Designing a minibinder against a Brassiceae pectinesterase inhibitor domain-containing protein

The surface covered on this pectinesterase inhibitor domain-containing protein was mostly helical, with exposed phenylalanines and small hydrophobic patches among charged side chains. The binder was a 64-residue, three-helix miniprotein.

Target sequence: MAKHYKVLFLVLSISYLFSGELTAAATATTTTKKALSFIKSSCKTTTYRSLCVHSLSTYANTIQTNPQRLIKTALAVTMKHAQSTKLLVSNLKNSQYRTLQDCAPSPYVFTIDRLTEAVRELKLSDSESVQSQFLFHVSKTQALFTSASDDWEVENTCSGRFSSTAKSVQARLVNLRKETSNVMSLFNAFAK

Starting binder: FKLRPGETWQEMLARTDPLFDQIMKLYERIREIGRSPSAGDPASKAEIARLEKEIERLKKKRKQ

Here is the predicted structure of the unmutated complex.
């Protein structure tokens, strides 16, 4: 008799806990669905829609349906990728990897410099709420990424000596340019 | 920083940060030489080296 009450109490307690968890999970699913719909709809304003959706969807819970959080998250994603790319290029430079150093122009130092300045510009844009100040910093960032990505084009005259690493650096720089374009489009869509 | 009527972002950057604009144009010039059929010529390599030194000079000037 006491044994059955203990089992029943345990089963009811477990069921009660699961009900709370299911209610929280259903609410979180509904909120996430609204956030994903907001991201998808907002990304329709961008040139690189697939990149916009894929890069932001993992942050749906941070973004919710808030345009300022969307833009700040897009900036943060771009800054993270710029820092990762700078680290990659710095590691290649420090390892004295010859396949990139033998090409003219030499891309390492000037790519690192442009990425360093771009991260600074992204930090400045993150602190700005004034439209012209924001777009000034992001436009300079886009110019820096474009200039760097153009240095690493696959059809460079050194292409017969390019490694898969050089192609990877170029792809990262091209994506940074595209992400910066998407940031500007998202800002223009929601700025007054 | 404010766009003037009819002004592009490129024109605004050239107006408000002219050393930045000059440096970006030097990067472009180096790429043009590097893609030309004559990129391997000693004259082309010397010109690239000169432009690289000019970029470093302008970066120092811009920080002052």
């Amino acid at each position: 008799m006491a044994k059955h009450y203990k089992v029943l109490f345990l089963v009811l307690s477990i069921s009660y806990l699961f009900s709370g968890e299911l209610t929280a999970a259903a609410t979180a699913t509904t909120t996430t669905k609204k956030a994903l719909s907001f991201i998808k709809s907002s990304c329709k304003t961008t040139t690189y829609r697939s990149l916009c959706v894929h890069s932001l969807s993992t942050y749906a819970n941070t973004i919710q349906t808030n345009p300022q959080r969307l833009i700040k998250t897009a900036l943060a994603v771009t800054m993270k990728h710029a820092q990762s790319t700078k680290l990659l290029v710095s590691n290649l430079k420090n390892s004295q990897y010859r396949t990139l150093q033998d090409c003219a122009p030499s891309p390492y130092v000037f790519t690192i410099d442009r990425l360093t300045e771009a991260v600074r510009e992204l930090k400045l844009s993150d602190s700005e709420s004034v439209q012209s100040q924001f777009l000034f910093h992001v436009s300079k960032t886009q110019a820096l990424f474009t200039s760097a990505s153009d240095d690493w084009e696959v059809e460079n005259t050194c292409s017969g000596r390019f490694s898969s690493t050089a192609k990877s650096v170029q792809a990262r720089l091209v994506n940074l340019r595209k992400e910066t374009s998407n940031v500007m489009s998202l800002f223009n869509a929601f700025a007054k | 920083f404010k766009l003037r009527p009819g002004e592009t972002w490129q024109e605004m950057l050239a107006r408000t940060d002219p050393l930045f604009d000059q440096i970006m144009k030097l990067y472009e010039r180096i790429r043009e030489i590097g893609r030309s059929p004559s990129a391997g010529d000693p004259a082309s390599k010397a010109e690239i080296a000169r432009l690289e030194k000019e970029i470093e000079r302008l970066k120092k000037k811009r920080k002052q």

All structures and outcomes here were computed, with no affinity measurements behind them. Each design was compared with the parent sequence, meaning the best one up to that point.

1. The predicted verdict on F20K/E56K was greatly reduced binding. Binder Phe20 had rested against target Glu117, Lys140, Ala143 and Leu144, while binder Glu56 sat near the like-charged target Asp113. No reliable complex emerged. Losing the ring plausibly outweighed any relief of repulsion, though neither substitution was tested alone.

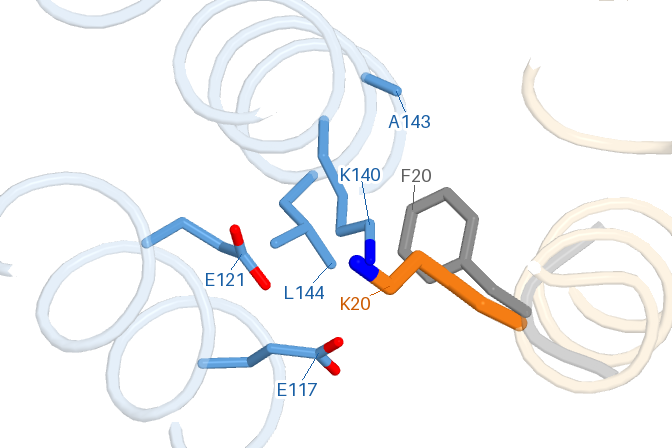
F20K overlaid on the earlier pose near target Lys140 and Leu144, with the old side chain gray, the new one orange and target residues blue. Each close-up shows one of several predicted models, with close polar atoms joined by dashes; the text counts only contacts that most of the models share.

2. The computed binding outlook for F1Y/G34K was positive. Binder Tyr1 still touched target Gln133 and Phe136 but lost the backbone hydrogen bond to Ser132. In helix 2, where glycine had lacked a steady partner, Lys34 reached target Val154 and formed a salt bridge with Glu155, a likely source of the gain. Both substitutions entered the parent sequence.

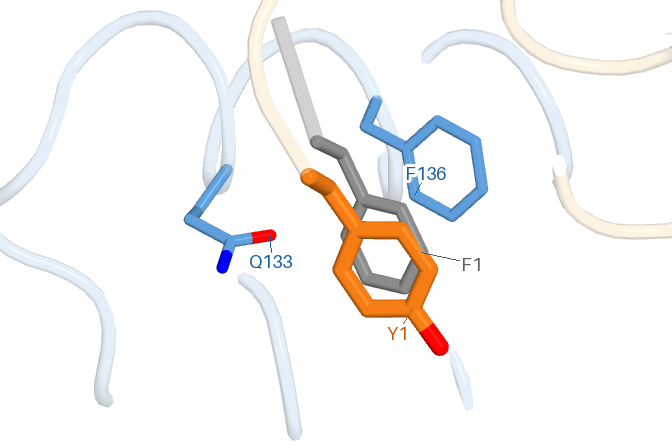
F1Y beside target Gln133 and Phe136.

3. With Y1M/E52R, predicted affinity fell. Binder Met1 traded target Gln133 for Ser132. In helix 3, Arg52 stayed against target Phe110, but binder Glu56 lost its contact with that ring. These shifts did not clearly explain the decline, and neither substitution was kept.

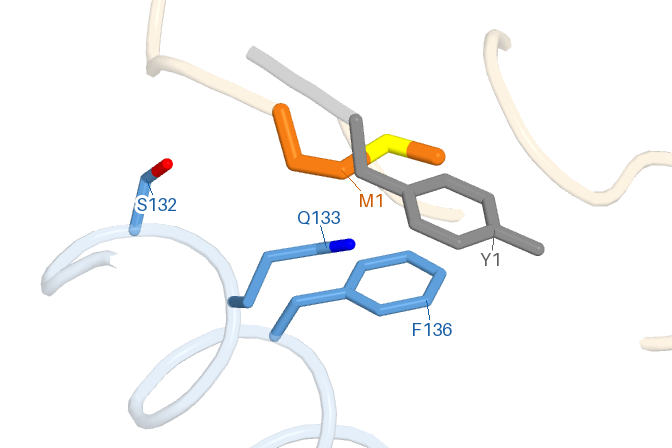
Y1M beside target Ser132, Gln133 and Phe136.

4. The Y1M/W9S/Q22E/Y27K variant's modelled affinity decreased sharply, and its placement became uncertain. Binder Tyr27 had lain against target Phe110 and Arg114, so lysine there may have replaced aromatic packing with repulsion from the arginine. The binder also lost rings at positions 1 and 9.

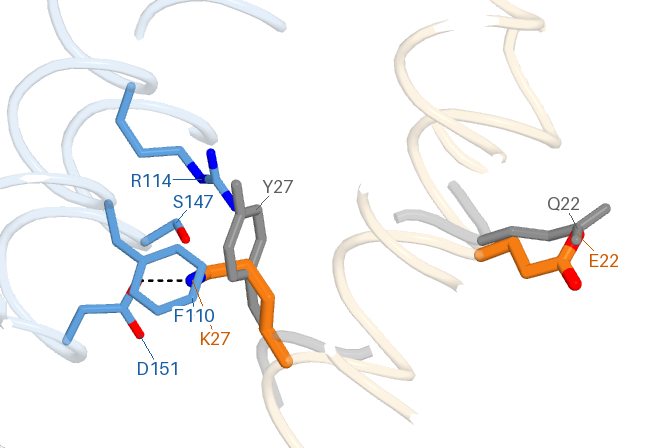
Y27K and Q22E with target Phe110 and Arg114.

5. For L3F/F20L, the prediction was much weaker binding, without a dependable pose. Binder Leu3 had no steady target partner, which pointed toward position 20 in helix 2. Leucine is hydrophobic too, but may not have filled the space of the flat ring.

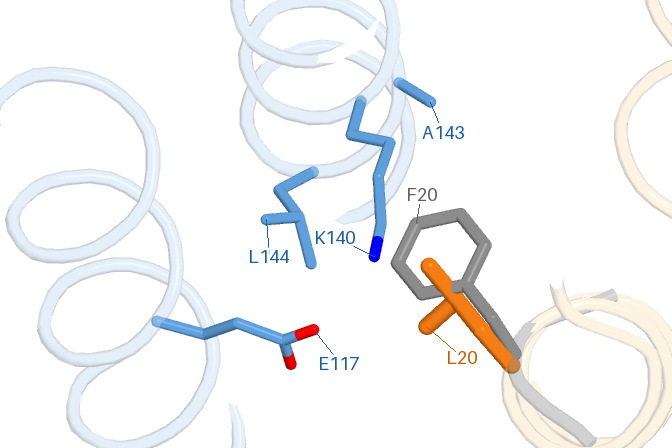
F20L overlaid on the earlier pose near target Ala143 and Leu144.

6. The modelled outlook for F20V/R62P was strongly negative, and no convincing complex formed. Valine shortened the binder's central side chain. Proline removed the arginine that had paired with target Glu117 and may also have disturbed helix 3.

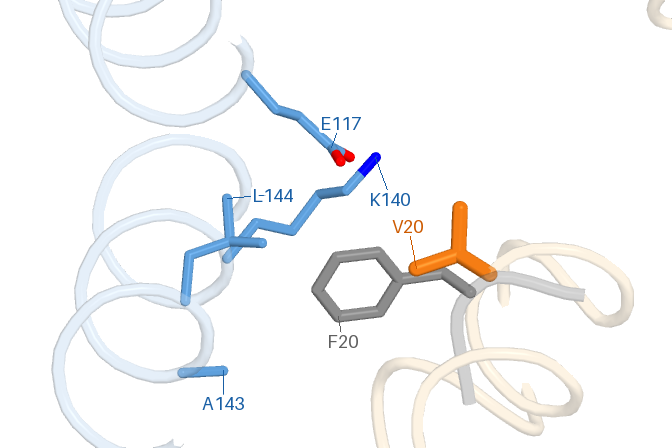
F20V overlaid on the earlier pose near target Glu117 and Leu144.

7. With F20Y/R31K/I55M/K59G, expected affinity dropped steeply. Binder Arg31 and Lys59 had formed salt bridges with target Asp151 and Asp113, respectively, and binder Ile55 had touched target Phe110. With so many changes and no trustworthy pose, the added hydroxyl at binder position 20 could not be judged separately.

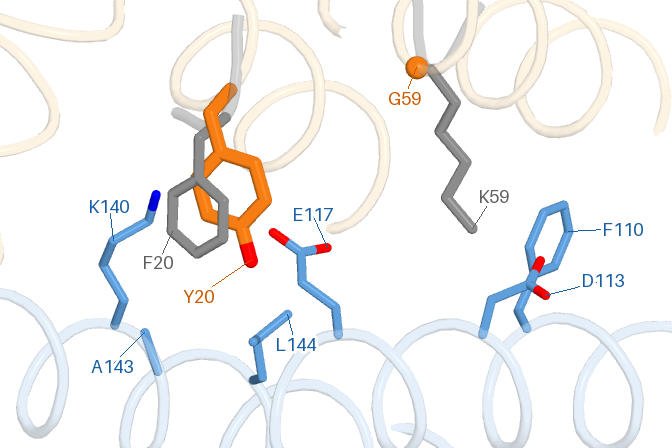
F20Y and K59G overlaid on the earlier pose near target Asp113 and Leu144.

8. The W9N/D17Y variant's predicted affinity decreased greatly, leaving its position unresolved. Binder Trp9 had only grazed target Ser139, whereas Asp17, in the loop after helix 1, had paired with target Lys140. Neutral tyrosine could not supply that salt bridge, and losing tryptophan may have added to the cost.

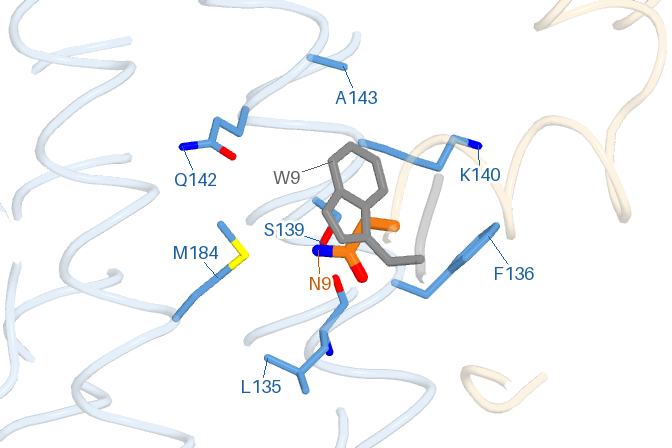
W9N overlaid on the earlier pose near target Leu135 and Ser139.

9. The computed verdict on D17H/K59S was far weaker binding, again with no settled pose. The substitutions removed the charged partners of target Lys140 and Asp113, suggesting that one or both pairings mattered.

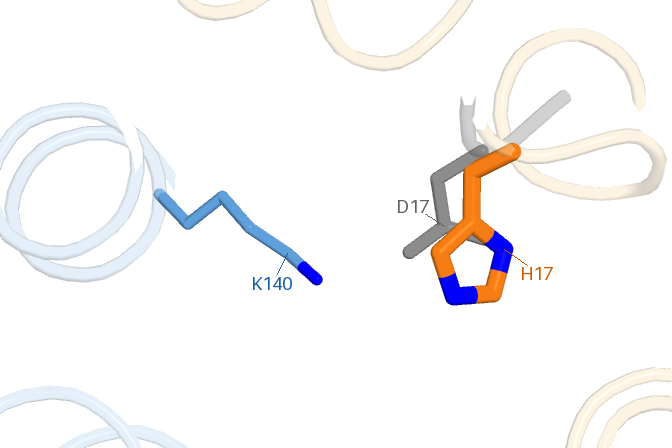
D17H overlaid on the earlier pose near target Lys140.

10. The predicted outlook for Y1M/K2V/E11A/M12R was roughly neutral, so the parent sequence stayed. Binder Met1 gave up tyrosine's packing but hydrogen-bonded through its backbone to target Gln133. Binder Arg12 also bonded to that glutamine and still lay against target Phe136, its long chain perhaps standing in for methionine. Binder positions 2 and 11 made little or no contact.

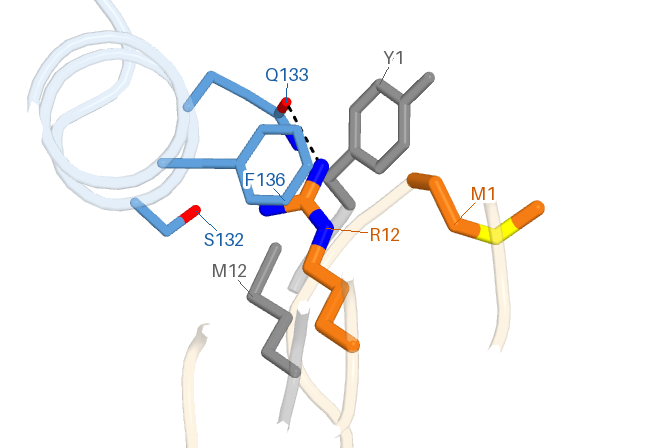
Y1M and M12R beside target Gln133 and Phe136.

11. With L3R/M12F/R31P/R62L, modelled affinity fell heavily, and the binder could not be placed reliably. Its Arg31 had engaged target Ser147, Asp150, Asp151 and Val154. Proline would forfeit that network and could kink helix 2, while binder Leu62 offered no charge to target Glu117.

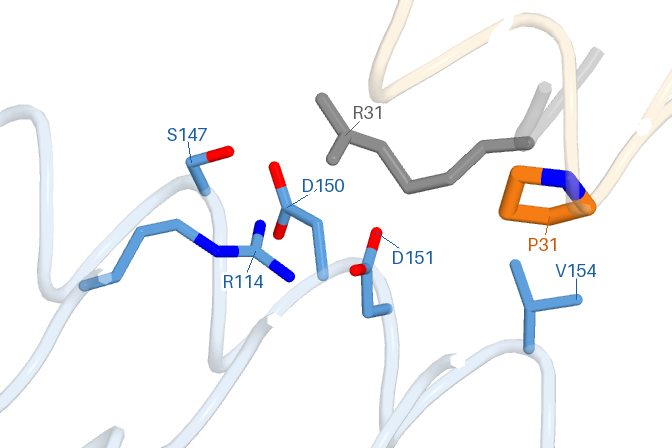
R31P overlaid on the earlier pose near target Ser147 and Asp151.

12. The Y1F/F20K/K34R/E56I variant's expected affinity decreased sharply, with no credible pose. Binder Arg34 preserved the positive charge suited to target Glu155. Losing binder Phe20 seemed the likelier cause, since every design replacing it fared badly, although always alongside other substitutions.

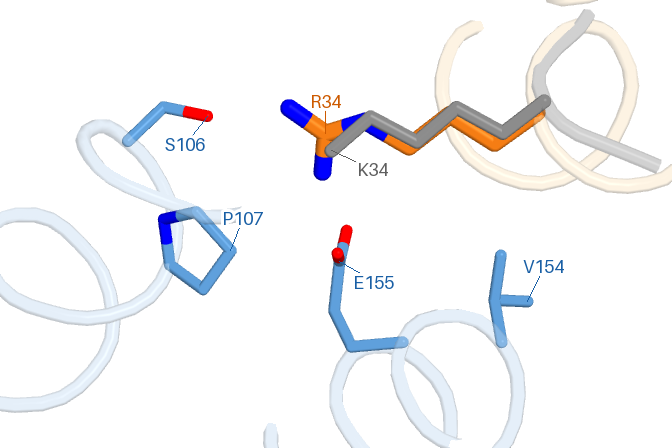
K34R overlaid on the earlier pose near target Val154 and Glu155.

13. The modelled verdict on W9P/L13Q/Y27E/E52H was much reduced binding. Binder Glu27 gained a salt bridge to target Arg114, but binder positions 27, 52 and 55 all let go of target Phe110. Binder Gln13 no longer reached target Lys140, and binder Arg31 lost its bonds to the target's Ser147 backbone and Asp151. The new charge pair apparently could not repay those losses.

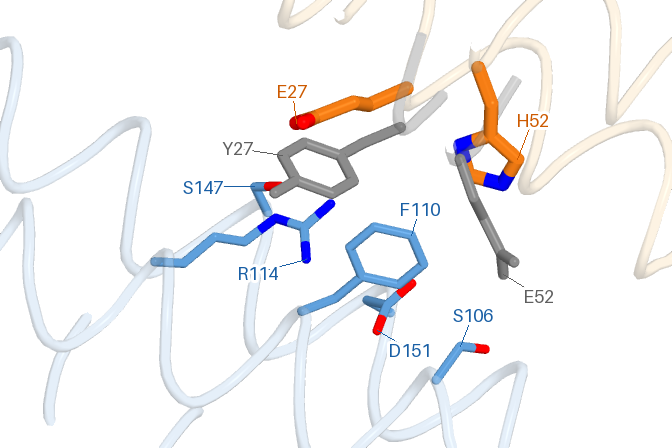
Y27E and E52H around target Phe110 and Arg114.

14. The computed outlook for W9Y/L13Y/T16F/R62K was positive. Along helix 1, Tyr9 now packed against target Ser139 and Met184, and binder Phe16 settled on target Phe136, which threonine had only brushed. Binder Tyr13 kept leucine's contacts, adding target Ala143 and a hydrogen bond to the Ser139 backbone. Binder Lys62 preserved the bridge to target Glu117. Broader aromatic coverage probably helped, and all four substitutions joined the parent sequence.

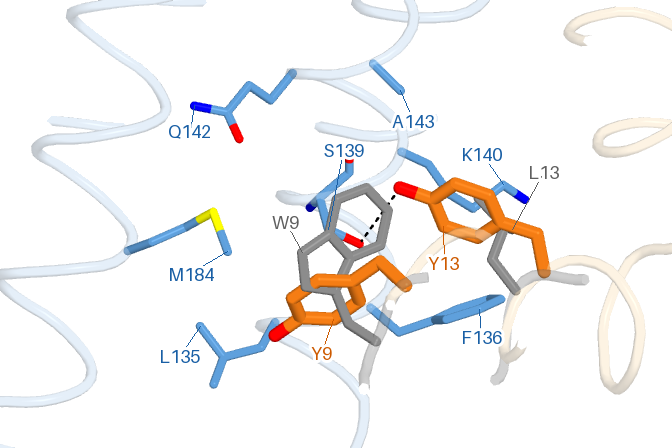
L13Y and W9Y near target Phe136, Ser139 and Met184.

15. With Y9K/Q64E, predicted affinity fell steeply. Binder Lys9 hydrogen-bonded to target Gln142 but abandoned Ser139 and Met184, and binder Lys34 slipped off target Val154. Binder position 64 had no steady contact before or after, so lost tyrosine packing was the likelier explanation.

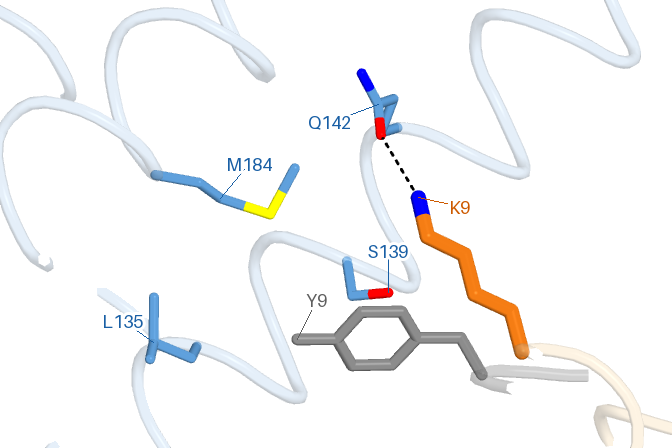
Y9K near target Ser139, Gln142 and Met184.

16. The R31Y/K62R variant's computed affinity decreased greatly. Binder Tyr31 still touched target Asp150 and Val154 but lacked arginine's hydrogen bonds to Ser147 and salt bridge to Asp151. Binder Tyr13 also lost target Phe136. Because binder Arg62 kept the bridge to target Glu117, the missing polar network at position 31 looked responsible.

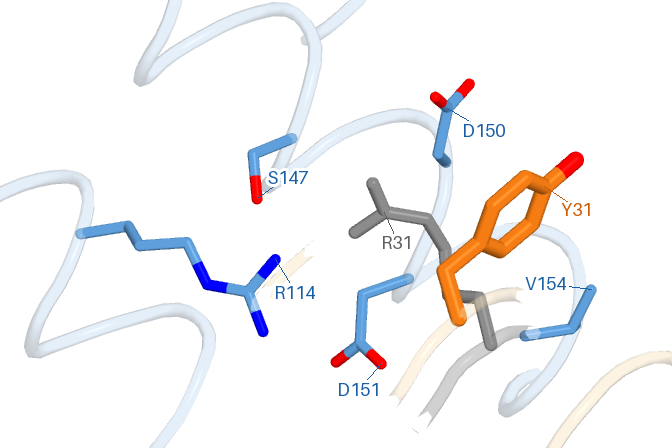
R31Y near target Ser147, Asp150 and Asp151.

17. For Y9P/Y27E/E52H/K59F, the prediction was far poorer binding, with no secure placement. The binder lost the rings that had met target Met184 and Phe110, along with its polar partners for target Ser106 and Asp113. Any of these could have contributed.

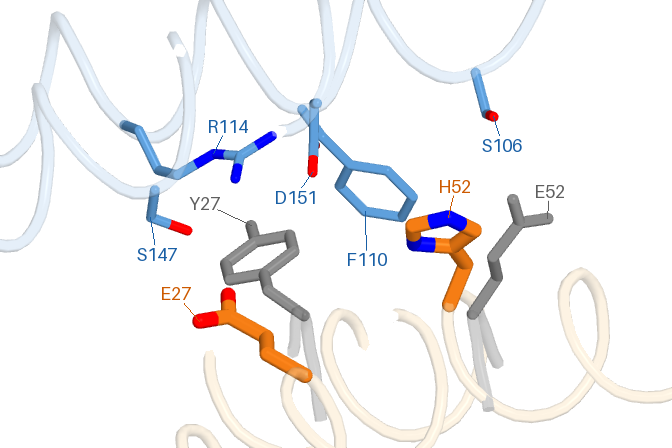
Y27E and E52H overlaid on the earlier pose near target Ser106 and Phe110.

18. The modelled outlook for R31Y/E56L was strongly negative, and the pose was unresolved. Leucine removed a negative charge near target Asp113, but any benefit apparently failed to offset losing binder Arg31.

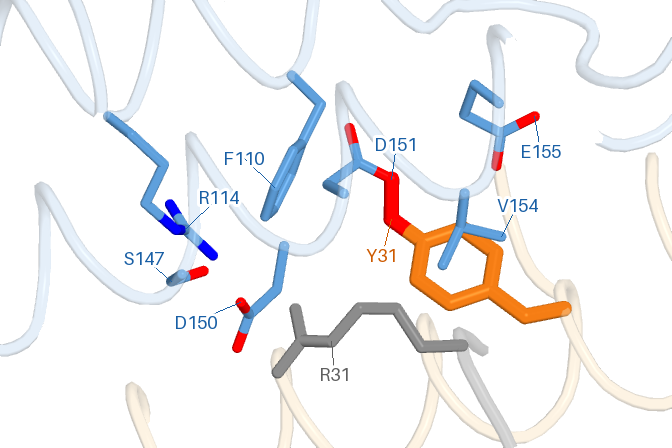
R31Y with target Ser147, Asp151 and Val154.

The best overall was design 14, which carried F1Y/W9Y/L13Y/T16F/G34K/R62K. It had a confidently modelled interface and was predicted to bind far better than the start.

Final binder: YKLRPGETYQEMYARFDPLFDQIMKLYERIREIKRSPSAGDPASKAEIARLEKEIERLKKKKKQ

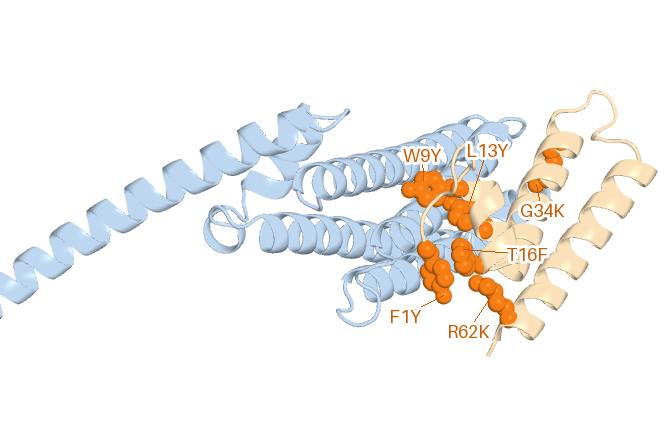
The final complex, with the target pale blue, the binder pale orange and side chains that differ from the start as orange spheres.

The predictions favored aromatic side chains at binder positions 9, 13 and 16, covering the target around Phe136, Ser139 and Met184. In helix 2, they favored Phe20 over target Lys140 and Leu144, and Tyr27 against target Phe110 and Arg114. Around that packing, the preferred binder offered complementary charges: Asp17, Arg31, Lys34, Lys59 and a basic residue at 62, facing target Lys140, Asp151, Glu155, Asp113 and Glu117, respectively.

Binder positions 1, 2, 11 and 12 looked more tolerant. Since substitutions always came in groups, these assignments remained inferences, but the predictions argued against replacing binder Phe20 or Arg31, putting proline in the helices, or trading a well-packed ring for a charge, even one that found a partner.